# Designing a minibinder against a phage tail protein

How can a small helical protein cover exposed aromatic and aliphatic side chains while also accommodating the charges around them? That is the problem posed by this site on the target, a Siphovirus-type tail component RIFT-related domain-containing protein.

Target: MPFTIFDPNMNKIDYPVGVTPLDFLVSAIEKERYVENIKGIPGPIDYGFDYKDREVTLNFWLRHFHGEHDQKLLKSELYAMLDSQPYFYVSDDRLPTRVLKLAVDEPYLPDRINGSNISTLEFKCQIIGLPFWKTKYSTQEIQKIGYNAIVEKFGLGDGIHQDFLNYDFDSTDFTLWNGGNTTIDPRYMISKITVENLTSDINFAIINLSTSSEFVFNEPLVNQTLTLDGSKILVGANNRLRDSNREYIKLKPGENHIRIRNGSFSKIKFDFPFYYK

Starting binder: SEERAREVLDMLDKLAKEAEKIDPDAYEQVKYLIELLEEAAESGDDEYLRRRIEMVMRLAEDIQRFLEEKRRQ

Predicted starting complex, target first:
């Protein structure tokens, strides 16, 4: 299937003239299943599984009617494009809202064989991090521009629930929507929680009742910004992880019921994409 | 779309015969387009076949234009 490549800032990268995306091939996620055969019991006993990896291949058409010199120039441009960034985001044009984070570690093409022209070139890619798709848009963008503008901008409103468009809150009890099919774990995924104008005497807490996850900041805070940025815990620009319980807020698919304790604040903001298996 | 695939394959066969007489690089490219379309037709995935037909037609038109230009020289 045709595909589109993006830089780390999600800006589209144009293919060299004469290069056409042919196929973006993504396998199912490899599972490592833990099984045991016990004498006298028919079949293996299944103890569950872990997600390991998925195979990813990019295939390009190379236009080269002008002989070997034109092909070498075209290959060089393709290598330069694939070496232009430390990693890429790649989307299937059928689901343009979802991307995989990929590295192309071997950008070199096989040399021409026996004077024939090779019309295609295949690259194996390495997935960076967990093998999940993510949306190009975040919850903050959904809130800012709304469902209809997301559909206009990205072609789909995948994972968006019209009853849960808000991701900024000024109350101590609220519900937010994770439109993905995968629980967000800030240790491995993009997730940012920002608490603005926070004052707390002791033990400010953010609790997700839906996942039984709880963050606690053990020290006093006086009108400061607390940021949970992935695994980082920041007060202003300062890393304060040691002053916390070192726990992270997980967000399950669907509704997440959040409770705030032991602090006053002007706003709490949730900024994350949706992840899909 | 299976009928459409057969129509396109027939067109590609004719294009391959013409390309073989004019430019060996173009001939190899048409042969590869035939392979791509045959693989898609055998997949059983109708949406994949439809998109592959569209792509193959665009690339074939580019080859046709090139062969026309080369024949005039």
């Amino acid at each position: 299937m045709p595909f589109t490549i993006f830089d780390p800032n999600m800006n589209k990268i144009d293919y060299p003239v004469g290069v056409t995306p042919l196929d973006f091939l993504v396998s199912a996620i490899e599972k490592e299943r833990y099984v045991e055969n016990i004498k006298g019991i028919p079949g293996p006993i299944d103890y569950g599984f872990d997600y390991k990896d998925r195979e990813v291949t990019l295939n390009f058409w190379l236009r080269h009617f002008h002989g070997e010199h034109d092909q070498k120039l075209l290959k060089s441009e393709l290598y330069a494009m694939l070496d232009s960034q430390p990693y890429f985001y790649v989307s299937d044009d059928r689901l343009p809202t979802r991307v995989l984070k990929l590295a192309v570690d071997e950008p070199y093409l096989p040399d021409r064989i026996n004077g024939s022209n090779i019309s295609t070139l295949e690259f194996k890619c390495q997935i960076i991090g967990l093998p999940f798709w993510k949306t190009k848009y975040s919850t903050q963008e959904i809130q800012k521009i709304g469902y209809n503008a997301i559909v206009e901008k990205f072609g789909l409103g995948d994972g968006i629930h019209q009853d849960f468009l808000n991701y900024d809150f000024d109350s101590t009890d609220f519900t937010l929507w994770n439109g993905g099919n995968t629980t967000i774990d800030p240790r491995y995924m993009i997730s940012k929680i920002t608490v603005e104008n926070l004052t707390s005497d002791i033990n400010f807490a953010i609790i997700n009742l839906s996942t039984s996850s709880e963050f606690v900041f053990n020290e006093p805070l006086v009108n400061q910004t607390l940021t949970l940025d992935g695994s980082k815990i920041l007060v202003g620009a300062n890393n304060r992880l040691r002053d916390s319980n070192r726990e992270y807020i997980k967000l399950k698919p669907g509704e997440n019921h959040i409770r705030i304790r032991n602090g006053s604040f002007s706003k709490i903001k949730f900024d994350f994409p949706f992840y899909y298996k | 779309s299976e009928e459409r695939a057969r129509e396109v394959l027939d067109m590609l066969d004719k294009l391959a015969k013409e390309a073989e007489k004019i430019d060996p690089d173009a001939y190899e490219q048409v042969k590869y387009l035939i392979e791509l379309l045959e693989e898609a037709a055998e997949s059983g995935d109708d949406e994949y076949l439809r998109r592959r037909i569209e792509m193959v037609m665009r690339l074939a038109e580019d080859i046709q234009r090139f062969l026309e230009e080369k024949r005039r020289q």

The binder meets the target with helices 2 and 3. Each trial makes substitutions in the baseline, the best binder so far, and they are discarded unless the baseline is said to change. All structures and changes in binding are computed, not measured.

## Trial 1

Problem: Binder Tyr32 lies against target Trp61 and Thr120, while binder Asp62 pairs with target Arg63. What follows from p.Tyr32Lys with p.Asp62Thr?

Solution: The modelled interface deteriorates sharply, leaving no reliable pose. Placing a charge beside tryptophan while removing a salt bridge may be costly.

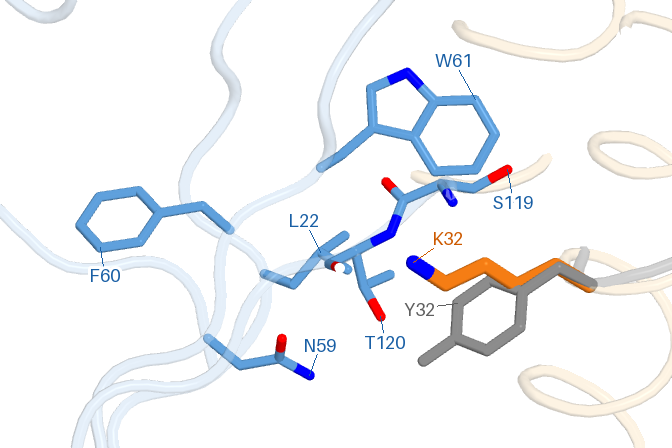
Overlay of p.Tyr32Lys on the baseline pose near target Trp61 and Thr120, with the old side chain gray, the new orange and target residues blue. These views use one predicted model apiece and draw its polar contacts as dashes; the text counts only contacts that most of the models share.

## Trial 2

Problem: Binder Glu28 has no steady contact, and binder Leu59 meets target Trp61. How do p.Glu28Tyr and p.Leu59Val fare?

Solution: The variant underperforms in silico, and its placement is uncertain. Valine may be too short to reach the indole ring.

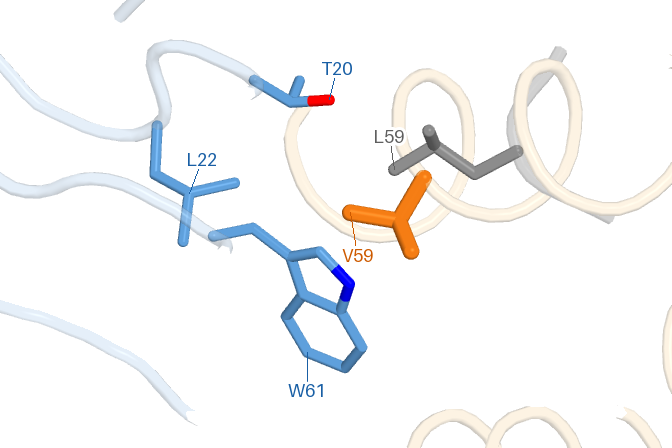
The p.Leu59Val substitution near target Leu22 and Trp61.

## Trial 3

Problem: Binder Met55 rests on target Leu22, and binder Glu69 lacks a steady partner. What about p.Met55Ile with p.Glu69Arg?

Solution: The modelled interface improves, making this the baseline. Isoleucine keeps the leucine contact, and arginine finds no steady partner. Binder Gln29 gains a hydrogen bond to the target's His64 backbone, while some packing elsewhere is lost. The stiffer isoleucine may fit better, but neither substitution is isolated.

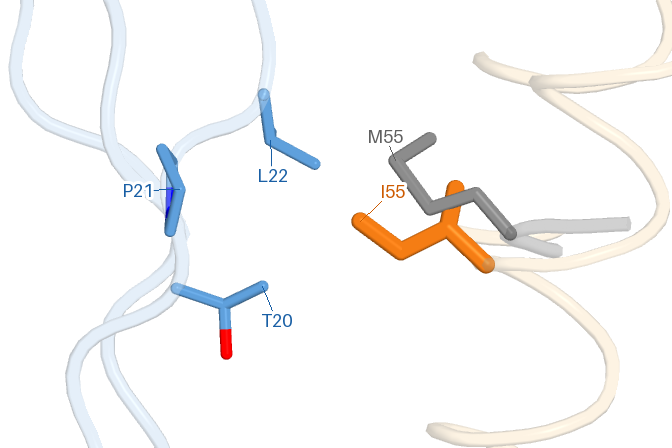
The p.Met55Ile substitution beside target Thr20, Pro21 and Leu22.

## Trial 4

Problem: Binder Tyr32 covers target Trp61 and hydrogen-bonds to target Asn117; binder Arg52 forms a salt bridge with target Asp23. What do p.Tyr32Asn and p.Arg52Gln do?

Solution: Predicted binding is far worse, with no dependable pose. Neutral glutamine cannot keep the salt bridge, and asparagine may pack poorly.

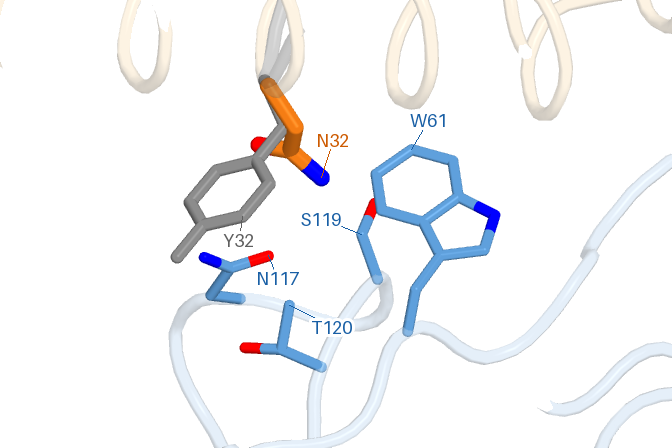
Overlay of p.Tyr32Asn on the baseline pose near target Trp61 and Asn117.

## Trial 5

Problem: Binder Glu28 has no steady contact, whereas binder Leu33 touches target Trp61. How do p.Glu28Gln and p.Leu33Lys compare?

Solution: The pair is predicted to be very harmful. No clear pose emerges, plausibly because lysine brings charge into a nonpolar contact.

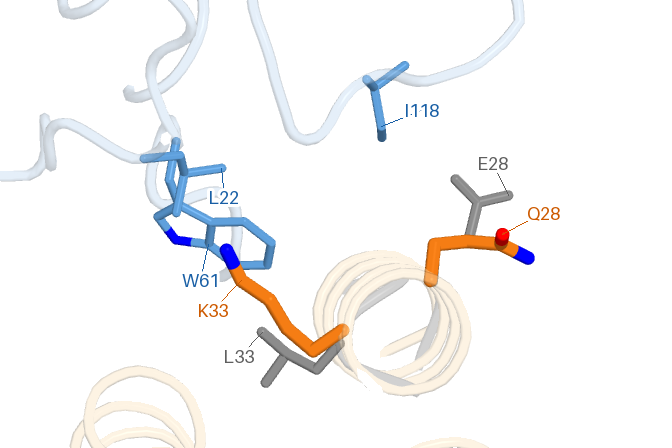
Overlay of p.Leu33Lys and p.Glu28Gln on the baseline pose near target Trp61.

## Trial 6

Problem: Binder Leu36 grazes target Leu22 and Trp61, and binder Leu59 sits against that tryptophan. What follows from p.Leu36Ile with p.Leu59Trp?

Solution: The design underperforms badly in silico and cannot be placed reliably. The added ring may crowd the site, and isoleucine suits helices less than leucine does.

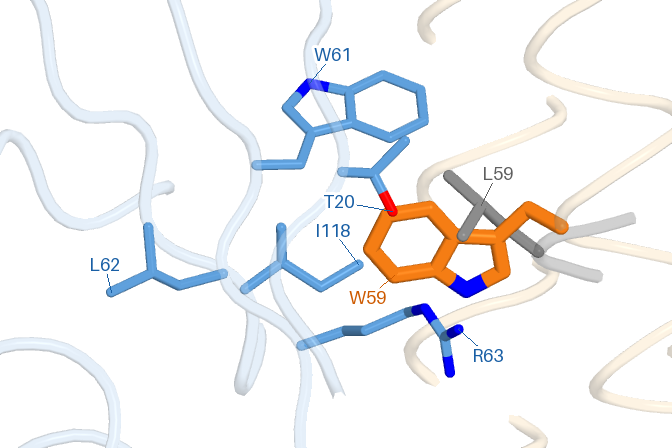
The p.Leu59Trp substitution near target Trp61 and Arg63.

## Trial 7

Problem: The binder's loop residue Asp23 brushes target Phe65 and His66, while binder Ile63 leans on that phenylalanine. What about p.Asp23Thr with p.Ile63Trp?

Solution: The modelled interface deteriorates greatly, and the pose is uncertain. Tryptophan may be too bulky for the space isoleucine fills.

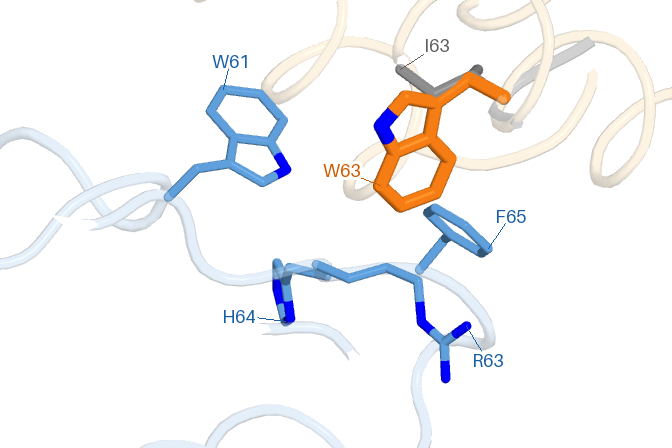
Overlay of p.Ile63Trp on the baseline pose near target Phe65.

## Trial 8

Problem: Binder Glu28 lacks steady contacts, binder Glu47 touches target Arg94, and binder Arg51 lies near that like charge. How do p.Glu28Asn, p.Glu47Ser and p.Arg51Gln fare?

Solution: They are predicted to be harmless but offer no clear gain, so the baseline stays. Glutamine contacts target Pro2 and Arg94, serine only skims that arginine, and asparagine remains unengaged. Reduced repulsion may offset lost packing.

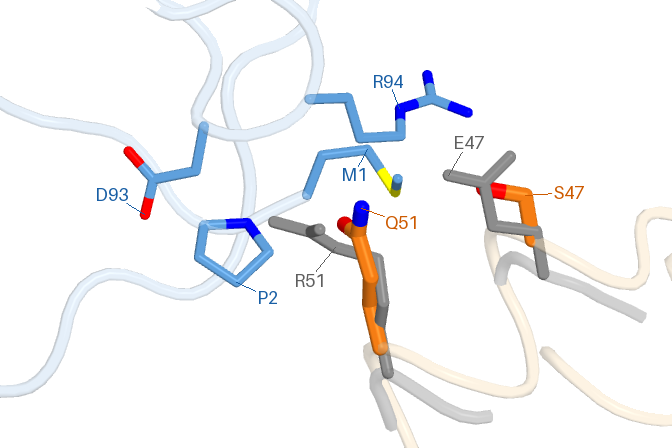
The p.Arg51Gln and p.Glu47Ser substitutions near target Pro2 and Arg94.

## Trial 9

Problem: Binder Tyr32 contacts target Trp61, Asn117, Ser119 and Thr120; binder Arg65 has no steady partner. What do p.Tyr32Thr and p.Arg65Glu do?

Solution: This variant outperforms the baseline in silico and replaces it. Threonine still touches target Trp61 and hydrogen-bonds to target Asn117 and Ser119, while glutamate makes no steady contact. Threonine's methyl and hydroxyl may suit this mixed surface, although either substitution could contribute.

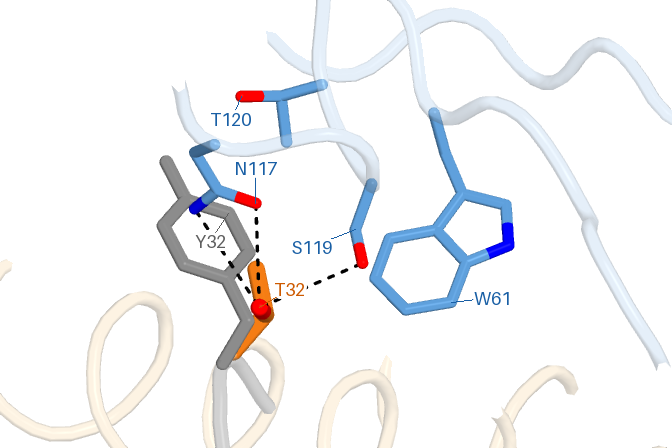
The p.Tyr32Thr substitution beside target Trp61, Asn117 and Ser119.

## Trial 10

Problem: Binder Asp25 touches target His64. Binder Gln29 contacts target Trp61 and His64 and hydrogen-bonds to the target's Leu62 backbone, while binder Arg52 pairs with target Asp23. What follows from p.Asp25Leu, p.Gln29Thr and p.Arg52Ser?

Solution: The design is predicted to bind much worse and has no trustworthy pose. Shorter side chains probably forfeit both the hydrogen bond and the salt bridge.

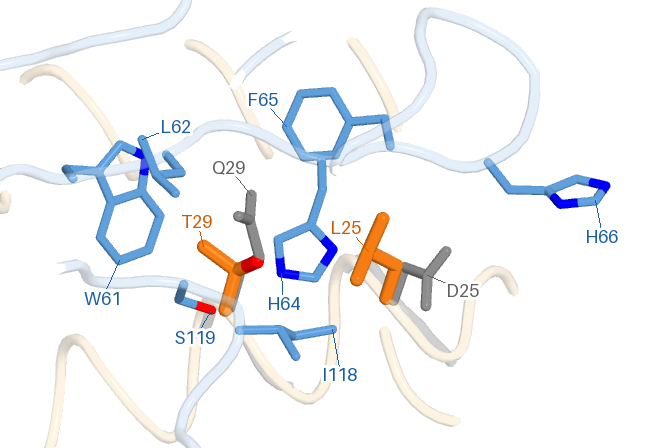
Overlay of p.Gln29Thr and p.Asp25Leu on the baseline pose near target Leu62 and His64.

## Trial 11

Problem: Binder Gln29 hydrogen-bonds to the target backbone, and binder Glu47 meets target Arg94. How do p.Gln29Phe and p.Glu47Ser compare?

Solution: The modelled interface deteriorates steeply, without a settled pose. Since the serine is tolerated in trial 8, suspicion falls on phenylalanine, whose ring cannot make that bond.

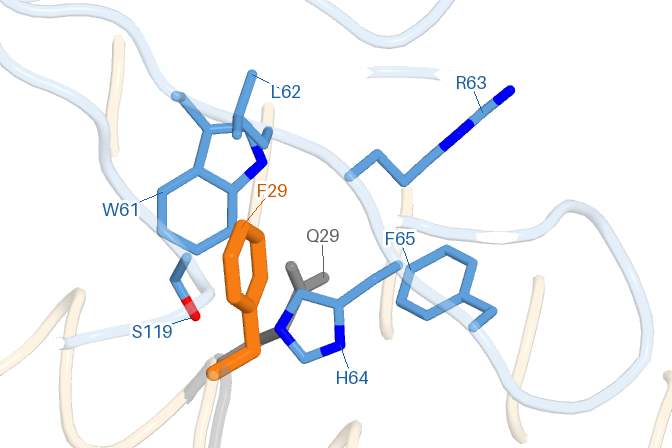
Overlay of p.Gln29Phe on the baseline pose near target Trp61 and Leu62.

## Trial 12

Problem: Binder Asp23 lightly contacts target His66, and binder Leu33 lies on target Trp61. What about p.Asp23Lys with p.Leu33Gly?

Solution: Together they are predicted to be highly harmful, and placement is unreliable. Glycine removes the packing side chain and may loosen helix 2.

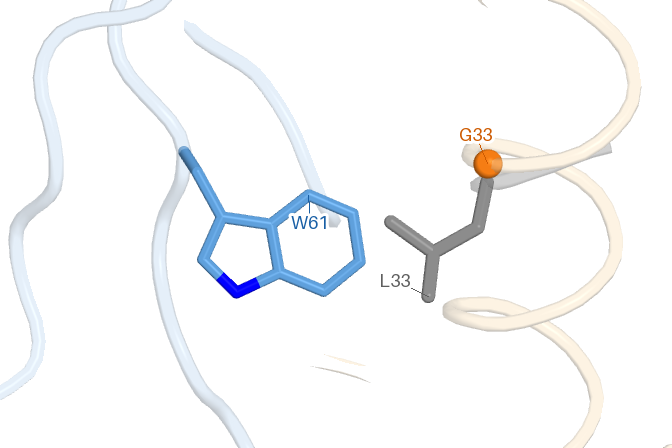
Overlay of p.Leu33Gly on the baseline pose beside target Trp61.

## Trial 13

Problem: Binder Gln29 bonds to the target backbone, binder Glu35 grazes target Asn117, and binder Arg51 touches target Arg94. How do p.Gln29Phe, p.Glu35Arg and p.Arg51Val fare?

Solution: In silico, the variant underperforms severely, with no credible pose. Phenylalanine is shared with trial 11, strengthening the inference that this position favors glutamine.

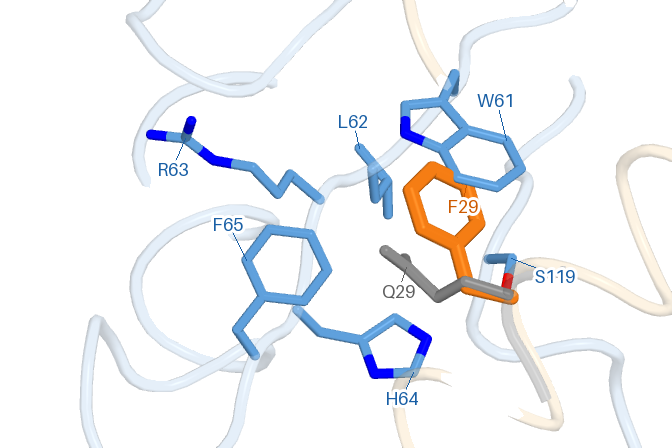
Overlay of p.Gln29Phe on the baseline pose near target Leu62 and His64.

## Trial 14

Problem: Binder Arg51 abuts target Arg94, binder Asp62 pairs with target Arg63, and binder Phe66 contacts target Phe65 and Glu68. What do p.Arg51Ala, p.Asp62Glu and p.Phe66Tyr do?

Solution: The combination is predicted to be helpful and becomes the baseline. Alanine nestles against target Met1 and Pro2. Glutamate loses the salt bridge but retains contact with target Phe65. Tyrosine keeps the ring's contacts and hydrogen-bonds to the target's His66 backbone. Binder Asp25 also gains a hydrogen bond to that histidine, while binder Gln29 loses its bond to target Leu62. Less repulsion and the new bonds may share the credit.

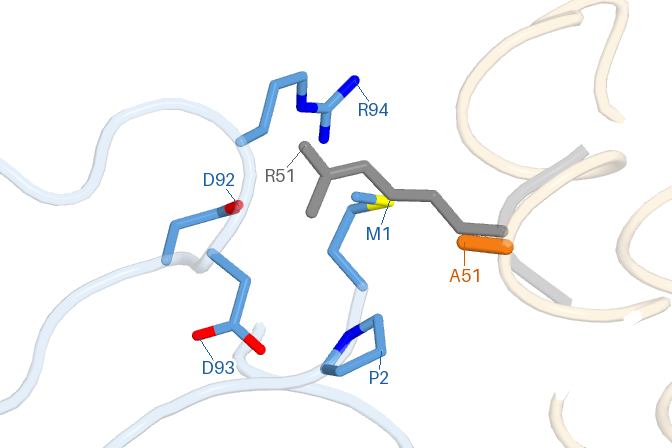
The p.Arg51Ala substitution near target Met1, Pro2 and Arg94.

## Trial 15

Problem: Binder Leu33 touches target Trp61, binder Glu39 lies near the like-charged target Asp23, and binder Lys70 brushes target His66. What follows from p.Leu33Glu, p.Glu39Arg and p.Lys70Arg?

Solution: Predicted binding worsens greatly, and the pose is unresolved. Burying glutamate against tryptophan probably outweighs any benefit from reversing the charge at binder position 39.

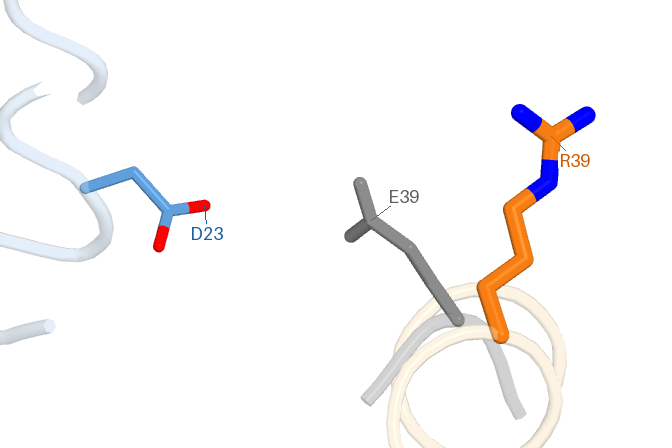
The p.Glu39Arg substitution near target Asp23.

## Trial 16

Problem: Binder Arg52 pairs with target Asp23, and binder Arg58 just reaches target Thr20. How do p.Arg52Phe and p.Arg58Phe compare?

Solution: The modelled interface deteriorates heavily. Binder Phe52 merely grazes target Leu22, binder Phe58 finds no steady partner, and binder Asp25 loses its hydrogen bond. The rings apparently offer little in exchange for the salt bridge.

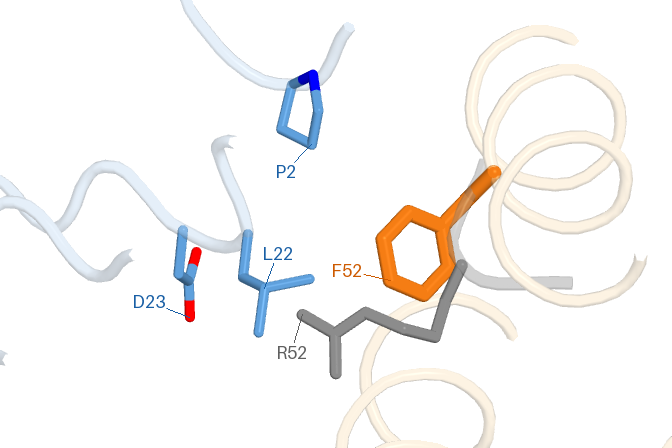
The p.Arg52Phe substitution near target Leu22 and Asp23.

## What the target wants

The best design comes from trial 14 and also carries the substitutions of trials 3 and 9. It is predicted to bind far better than the starting binder, with a confidently modelled interface.

Final binder: SEERAREVLDMLDKLAKEAEKIDPDAYEQVKTLIELLEEAAESGDDEYLRARIEIVMRLAEEIQEYLERKRRQ

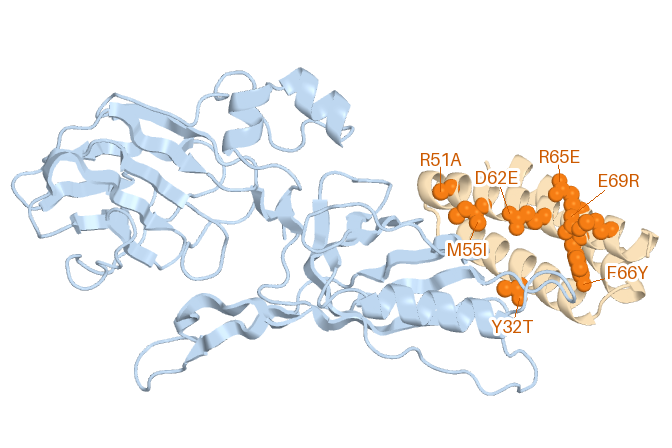
The final complex, with the target pale blue, the binder pale orange and side chains that differ from the start as orange spheres.

The predictions favor medium-sized aliphatic side chains at the center: binder Leu33, Leu36 and Leu59 around target Trp61, binder Ile63 on target Phe65, and binder Ile55, which ends up on target Pro2.

Around them, they favor binder Gln29 and Tyr66 for hydrogen bonds to the target backbone, and binder Arg52 for its salt bridge with target Asp23. Compact binder Thr32 suffices beside the tryptophan, as does small, neutral binder Ala51 near target Arg94.

Because substitutions come in groups, these individual preferences are inferences. In the binder, the predictions argue against charge or glycine at 33, tryptophan at 59 or 63, valine at 59, and replacing Gln29 or Arg52.